# Mutating a nanobody against a MerR family regulator

The surface this nanobody covers is a patch of helices and short loops where charged and hydrophobic side chains lie close together. It belongs to a MerR family transcriptional regulator from Sutterella parvirubra, possibly just one domain of it.

Target: MKPNDRTDAMRIRELADRTGHTPETIRYYEKVGLLNPAVRELGNNYRQYGAEHVARLAFIRRCRSLDMALDEIRTLLTALAEDGEGCCADPAHAAHAPHAPHQAAEAAHALVAKHLAEVDRRIEDLLALKGDLEAVAHRCGGDHEGHPCGILEELRSPK

Starting nanobody: EVQLVESGGGLVQPGGSLRLSCAASGRTFSSYDMGWFRQAPGKGRELVASIERNGGISYYPDSVEGRFTISRDNAKRMVYLQMNSLRAEDTAVYYCAAQGRYFDPFDAAYWGQGTQVTVSS

Folding the sequences together gives this model.
Amino acid sequence: MKPNDRTDAMRIRELADRTGHTPETIRYYEKVGLLNPAVRELGNNYRQYGAEHVARLAFIRRCRSLDMALDEIRTLLTALAEDGEGCCADPAHAAHAPHAPHQAAEAAHALVAKHLAEVDRRIEDLLALKGDLEAVAHRCGGDHEGHPCGILEELRSPK
Amino acid sequence: EVQLVESGGGLVQPGGSLRLSCAASGRTFSSYDMGWFRQAPGKGRELVASIERNGGISYYPDSVEGRFTISRDNAKRMVYLQMNSLRAEDTAVYYCAAQGRYFDPFDAAYWGQGTQVTVSS
């Protein structure tokens, strides 16, 4: 009987299927440091992945769904690792310190605030475009039974 | 949306260098991750470099790592590919590409027309 628990080890194809990524994207994340490297099997050089890779890819997918850039995701992942190391191991010291900064939480708040500000700016731009279109639409003035279309006249205007 | 125009291709001897440029037009250039792809005759397109929108992370496959360098200048709306130590197998049409919202370095939303690079003695 083999001691290896094969339910935790998987190859790149299975990881891709379970996580909704392509194998090429998984290798990309490995190469750029967002995903821990796989252990290679002896004899056939196949990559082996575990549950930590599934969890990491799910985290990356959620961050990407919020339109985060890869370096922003790396910032969160670094902060999560540093939070796991703990900045204060002494319970007496920890009770006296201000809240040890939860670096991942602080980084996430900063990134969300940045993206909200960017979304607000885009909404402002779209509202301006809507106003421009409303002004152009107002040039038709009403019923087109009289023929002149102010929209077409505005669009045909040389200036 | 964005339009992309490559330049800087040409004929070069093995071991030589070329610098490709990609000029982008459109107001959302800085919102896209960018990549360089190449396609040799009879082969599919291959990603050879990518750079995220803020310039923080670059990617290279093993075949070009250490020889190619991607960079971007968002103020000038330019993407560059510095190619050093060129080999005959680097001969291909090189394409600049803008990648989609859910970054996948192997899918692109917009492509340039391509520029030919030929490495021949």
């Amino acid at each position: 009987m083999k001691p290896n628990d094969r339910t935790d080890a998987m190859r790149i194809r299975e990881l891709a299927d379970r996580t909704g990524h392509t194998p090429e994207t998984i290798r990309y994340y490995e190469k750029v440091g967002l995903l821990n490297p796989a252990v290679r099997e002896l004899g056939n050089n196949y990559r082996q992945y575990g549950a930590e890779h599934v969890a990491r890819l799910a985290f990356i997918r959620r961050c990407r769904s919020l339109d985060m850039a890869l370096d922003e995701i790396r910032t969160l992942l670094t902060a999560l690792a540093e939070d796991g190391e703990g900045c204060c191991a002494d319970p007496a010291h920890a009770a006296h310190a201000p809240h040890a900064p939860h670096q991942a939480a602080e980084a996430a708040h900063a990134l969300v605030a940045k993206h909200l500000a960017e979304v607000d700016r885009r909404i402002e731009d779209l509202l301006a475009l809507k106003g421009d279109l409303e002004a152009v639409a107002h040039r038709c003035g009403g019923d087109h039974e009289g023929h002149p279309c102010g929209i077409l006249e505005e669009l045909r205007s040389p200036k | 949306e964005v339009q992309l125009v490559e330049s800087g291709g040409g004929l070069v001897q093995p071991g030589g260098s070329l610098r490709l440029s990609c000029a982008a037009s459109g107001r959302t250039f800085s919102s896209y991750d960018m990549g360089w792809f190449r396609q040799a005759p009879g082969k599919g397109r291959e990603l050879v470099a990518s750079i995220e929108r803020n310039g923080g992370i670059s990617y290279y496959p093993d075949s070009v790592e250490g020889r190619f360098t991607i960079s971007r200048d968002n103020a000038k709306r330019m993407v560059y590919l510095q190619m050093n130590s060129l080999r005959a197998e680097d001969t291909a049409v090189y394409y600049c590409a803008a990648q989609g919202r859910y970054f996948d370095p192997f899918d692109a939303a917009y492509w340039g027309q391509g520029t030919q690079v030929t490495v021949s003695s």

All structures and changes in binding here come from computer prediction, with no laboratory measurement. Residues are numbered sequentially along each chain, without an antibody numbering scheme. Each variant is made from the best design so far and compared with it.

## 1. Y59→V

Can valine replace this CDR2 tyrosine?

Result: The variant comes out far behind in the prediction. Tyrosine lies against the target's Y28, K31 and V32, whereas the valine variant cannot be placed reliably. A short, branched side chain probably cannot span that surface.

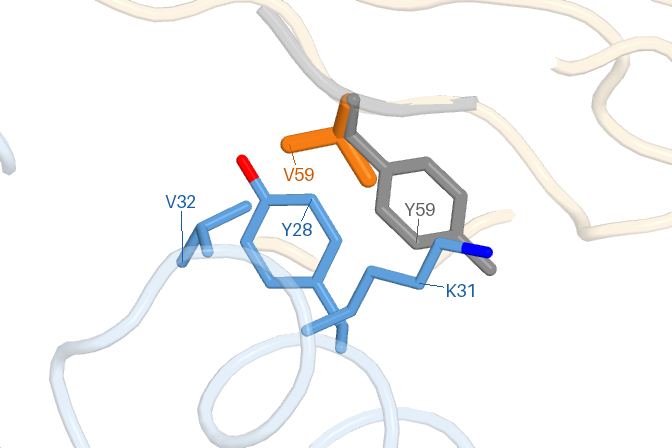
Y59→V laid onto the earlier pose, with the old side chain gray, the new one orange and target Y28, K31 and V32 blue. Only one of the repeated predictions is pictured each time, with dashes for its possible hydrogen bonds; a bond that most other predictions lack is treated as absent in the text.

## 2. F106→M

What does methionine do at this CDR3 position?

Result: The modelled interface improves greatly, and M106 is carried forward. Phenylalanine touches only the target's E24. Methionine also reaches T25 and Y28, perhaps because its flexible chain follows the helix more closely.

Elsewhere, binder L47 now packs against target Y28, and binder S50 hydrogen-bonds to it. Binder E52 trades its packing on target D71 and hydrogen bonds to the L70 and D71 backbone for a salt bridge with R74.

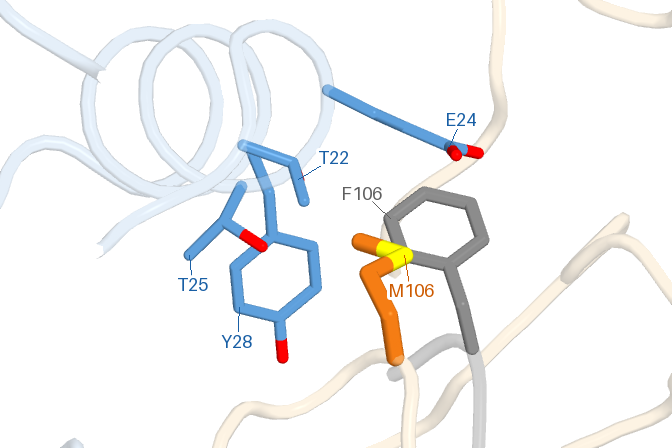
F106→M beside target T22, E24, T25 and Y28.

## 3. M106→G

What happens with no side chain here?

Result: Predicted affinity is much lower. Glycine has nothing to lay against target E24, T25 and Y28, and no dependable binding arrangement emerges. Methionine's packing seems to help anchor CDR3.

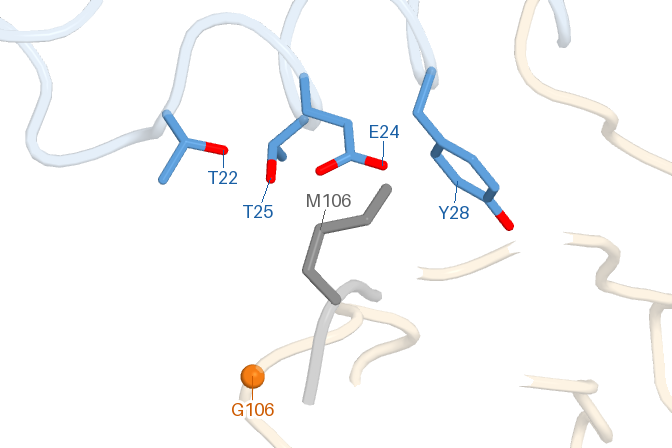
M106→G laid onto the earlier pose, near target T22, E24, T25 and Y28.

## 4. Y102→F

How does CDR3 respond to losing this hydroxyl?

Result: The predicted effect is strongly negative. Tyrosine rests against the target's S65, but with phenylalanine the nanobody's placement becomes uncertain. That contact does not explain so large a loss.

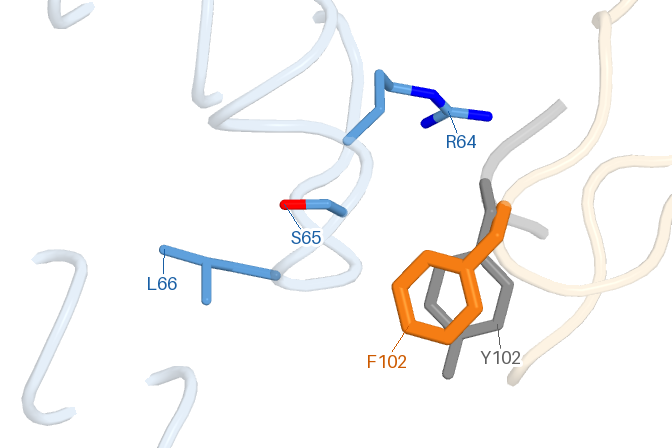
Y102→F beside target R64, S65 and L66.

## 5. I57→T

Does a smaller, polar residue suit this CDR2 position?

Result: The mutation is computed to be favorable, and T57 is kept. Isoleucine packs against target V32 and R74, while threonine retains only V32. Its hydroxyl may suit this partly charged neighborhood, though the gain could also be indirect. Binder D62 gains a salt bridge with target R27, and binder R101 gains packing on target A69 and a backbone hydrogen bond to R64.

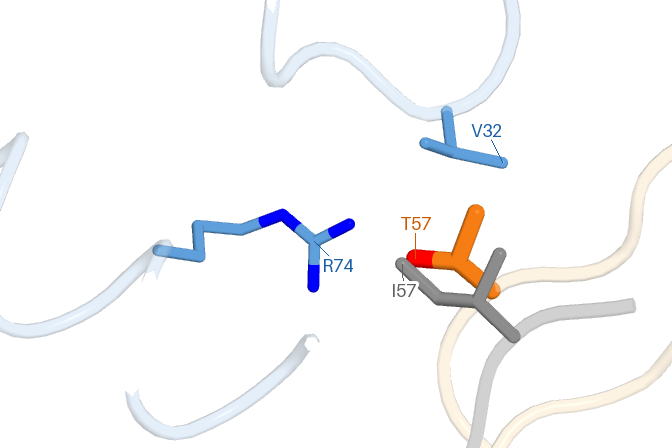
I57→T beside target V32 and R74.

## 6. Y59→M

Can a long, flexible side chain stand in for the ring?

Result: The modelled interface deteriorates sharply. Tyrosine's packing on target Y28, K31 and V32 gives way to an unresolved fit. Length and hydrophobicity appear insufficient without tyrosine's flat, hydroxyl-tipped ring.

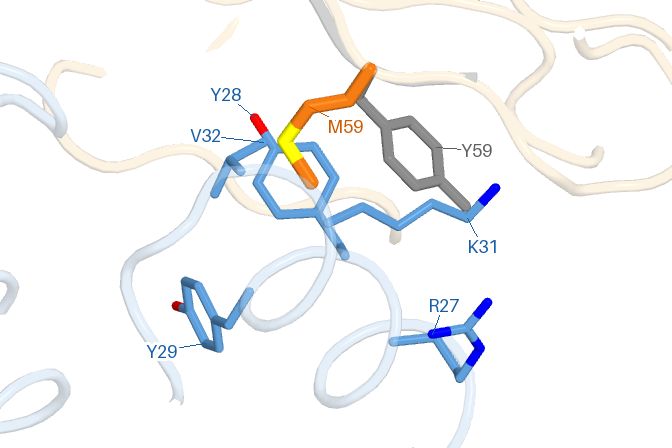
Y59→M laid onto the earlier pose, near target R27, Y28, Y29, K31 and V32.

## 7. D33→A

What follows from removing this CDR1 charge?

Result: This variant falls far behind in the prediction. Aspartate only grazes target L70, and alanine makes no lasting contact. The salt bridge between binder D62 and target R27 also disappears. The local contacts leave the size of the drop unexplained.

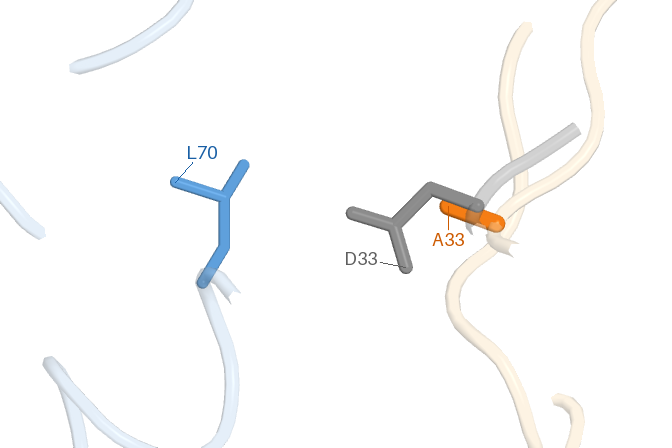
D33→A beside target L70.

## 8. Y59→D

How does an acid fare next to the target's K31?

Result: The change is computed to be highly unfavorable. Aspartate could in principle pair with lysine, but it lacks the ring that covers target Y28, K31 and V32, and the complex has no trustworthy orientation. As with valine and methionine, tyrosine's shape seems to be what is missing.

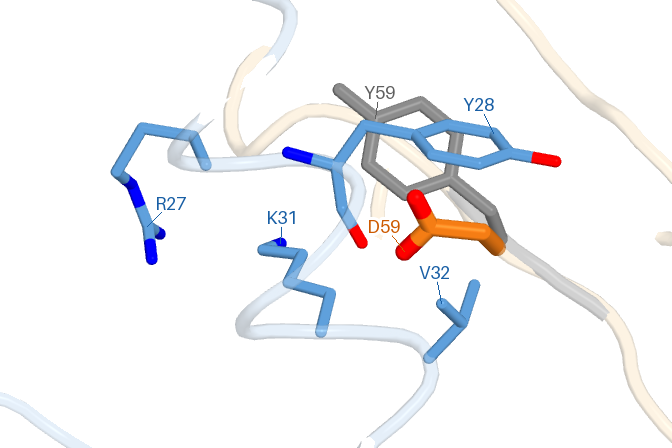
Y59→D laid onto the earlier pose, near target R27, Y28, K31 and V32.

## 9. E52→W + Y102→G

What happens when CDR2 gains a ring and CDR3 loses one?

Result: Predicted affinity is higher, and both mutations are carried forward. E52 touches target L70 and forms a salt bridge with R74, but sits near the like-charged D71. Tryptophan gives up the bridge, hydrogen-bonds to target Y28 and spreads across V32, L34, L70, D71 and R74. Covering hydrophobic surface while easing repulsion plausibly helps.

Y102, by now resting on target D67, becomes a glycine whose backbone hydrogen-bonds to target R64, while binder R101 loses its own such bond. Binder R53 gains packing on target D71, and binder T57 hydrogen-bonds to target R74. Since the mutations come together, neither can be credited alone.

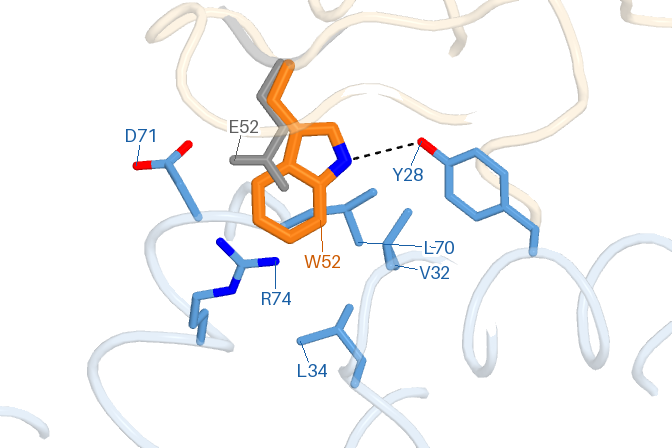
E52→W among target Y28, V32, L34, L70, D71 and R74.

## 10. S50→P

How does proline fare at the base of CDR2?

Result: The predicted effect is large and negative. Serine hydrogen-bonds to target Y28, while the proline variant finds no convincing fit. Proline lacks the hydroxyl and constrains the backbone, and either could be responsible.

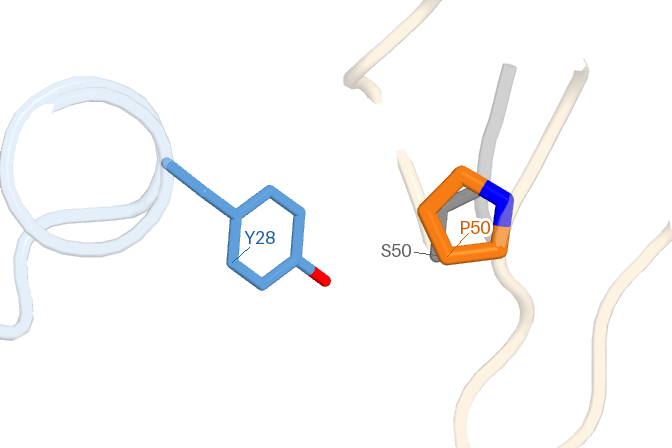
S50→P beside target Y28.

## 11. F103→I

What changes if this CDR3 ring becomes aliphatic?

Result: The prediction is about level, so F103 stays. Phenylalanine packs against target G20, H21 and R61. Isoleucine instead makes a backbone hydrogen bond to target R64, and binder R101 gains a salt bridge with target E118. These gains may offset the lost packing.

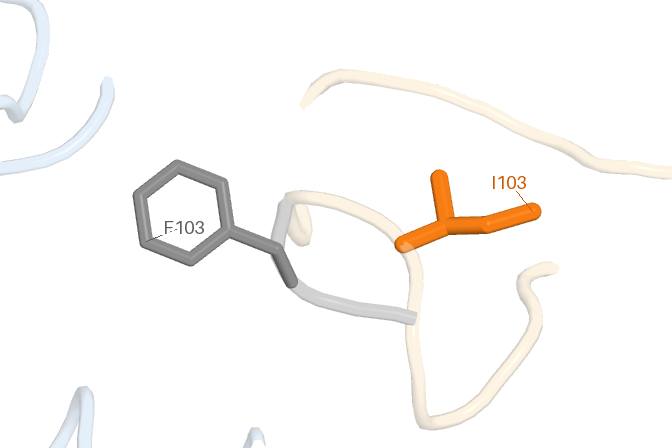
F103→I, with the old binder laid onto the new pose and no target residue close enough to draw.

## 12. D107→E

Does lengthening this CDR3 acid matter?

Result: Predicted affinity is essentially unchanged, and D107 remains. Neither side chain holds a contact with the target, so the extra reach apparently finds no partner.

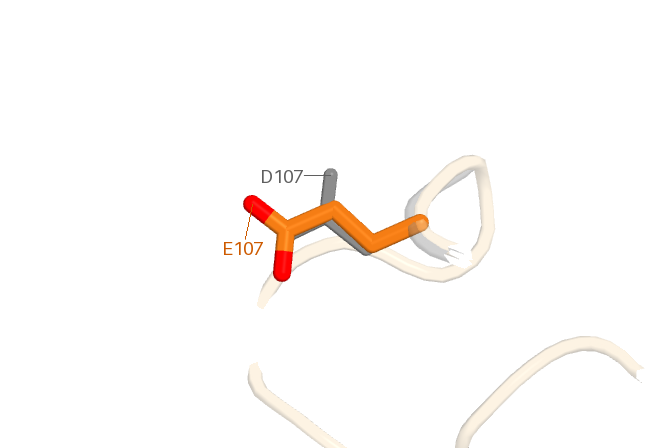
D107→E, with no target residue close enough to draw.

## 13. S58→T

What does an extra methyl group do in CDR2?

Result: The mutation is computed to be roughly neutral and is not kept. Both serine and threonine merely brush target V32, suggesting a peripheral position.

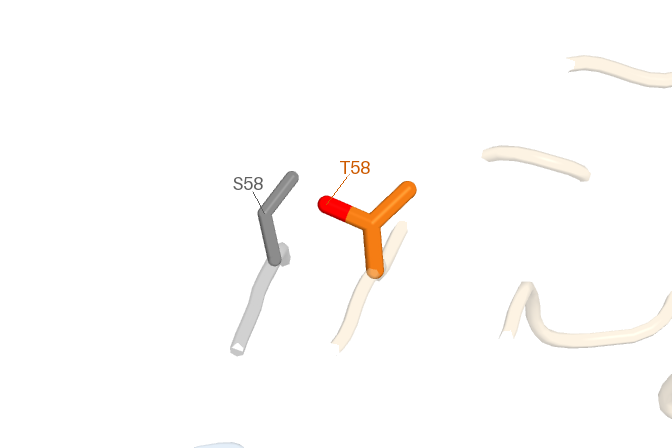
S58→T, with no target residue close enough to draw.

## 14. D104→N

How does an amide compare with this CDR3 acid?

Result: The modelled interface is about as good, and D104 is retained. Both residues hydrogen-bond to target T25, so the charge appears dispensable. Binder Y59 gains packing on target V32 without a clear benefit.

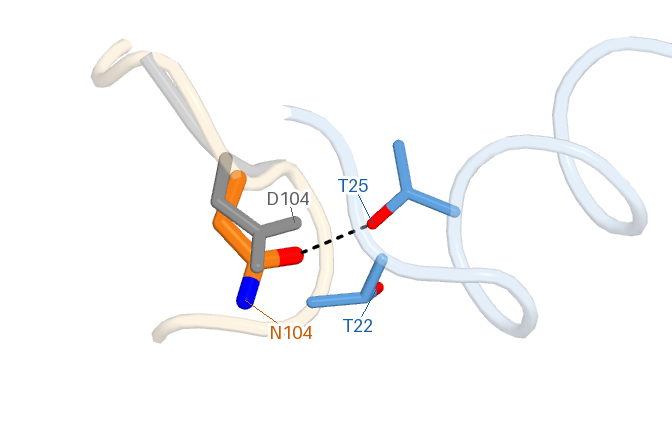
D104→N beside target T22 and T25.

## 15. G102→S

What if this glycine gains a small side chain?

Result: The predicted effect is negligible, so G102 stays. Both residues hydrogen-bond to target R64 through the backbone, which probably explains their equivalence.

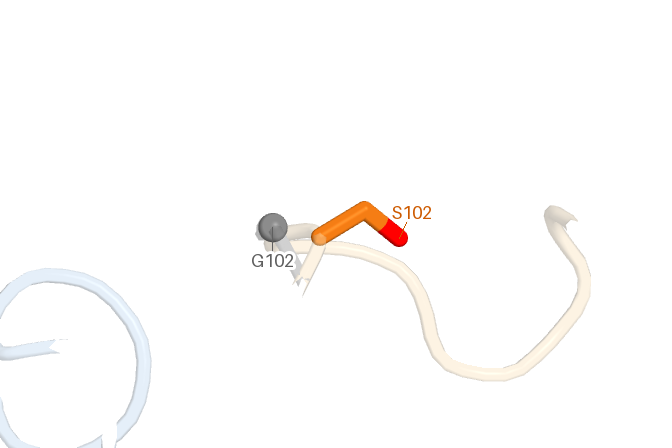
G102→S, with no target residue close enough to draw.

## 16. W52→R

How does a positive charge fare near the target's D71?

Result: The variant comes out far behind in the prediction. Tryptophan's hydrogen bond to target Y28 and broad packing around V32, L34 and L70 vanish as the nanobody shifts. Arginine instead forms salt bridges with target D67 and E118 and hydrogen-bonds to the D67 backbone.

Binder R45 and E46 pair with target E24 and K31, respectively, but binder S50 loses target Y28 and binder R53 loses target A69. The new charge pairs apparently cannot replace what is lost.

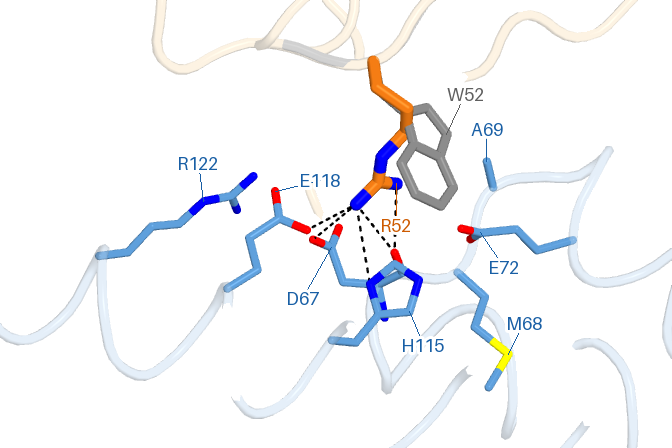
W52→R, with the old binder laid onto the new pose, near target D67, M68, A69, E72, H115, E118 and R122.

## The final design

The best design overall carries E52→W + I57→T + Y102→G + F106→M. It comes out far ahead of the start in the prediction, though its modelled interface is only moderately confident.

Final nanobody: EVQLVESGGGLVQPGGSLRLSCAASGRTFSSYDMGWFRQAPGKGRELVASIWRNGGTSYYPDSVEGRFTISRDNAKRMVYLQMNSLRAEDTAVYYCAAQGRGFDPMDAAYWGQGTQVTVSS

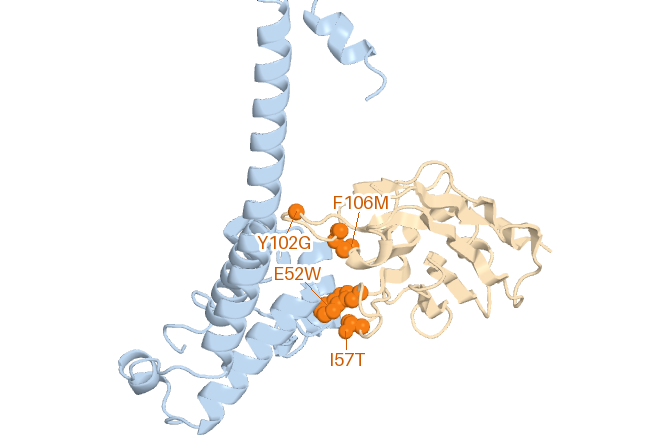
The final complex, with the target pale blue, the binder pale orange and side chains that differ from the start as orange spheres.

## What this target wants

The predictions favor a binder that surrounds the target's Y28. On the binder, that means flexible, hydrophobic M106 along the helix, aromatic Y59 against target Y28 and K31, and small, hydrogen-bonding S50. Broad, uncharged W52 covers target V32, L34 and L70, with polar T57 beside target R74.

Around this core, binder D62 and E65 pair with target K31, and binder R53 and R101 meet target D71 and D67, respectively. Alongside W52, glycine or serine serves at binder position 102, and positions 58, 103, 104 and 107 tolerate the substitutions tried.

The predictions argue against replacing the binder's Y59, removing the side chain at 106, or placing proline at 50 or arginine at 52. They also disfavor alanine at 33 and phenylalanine at 102, for reasons the contacts do not reveal.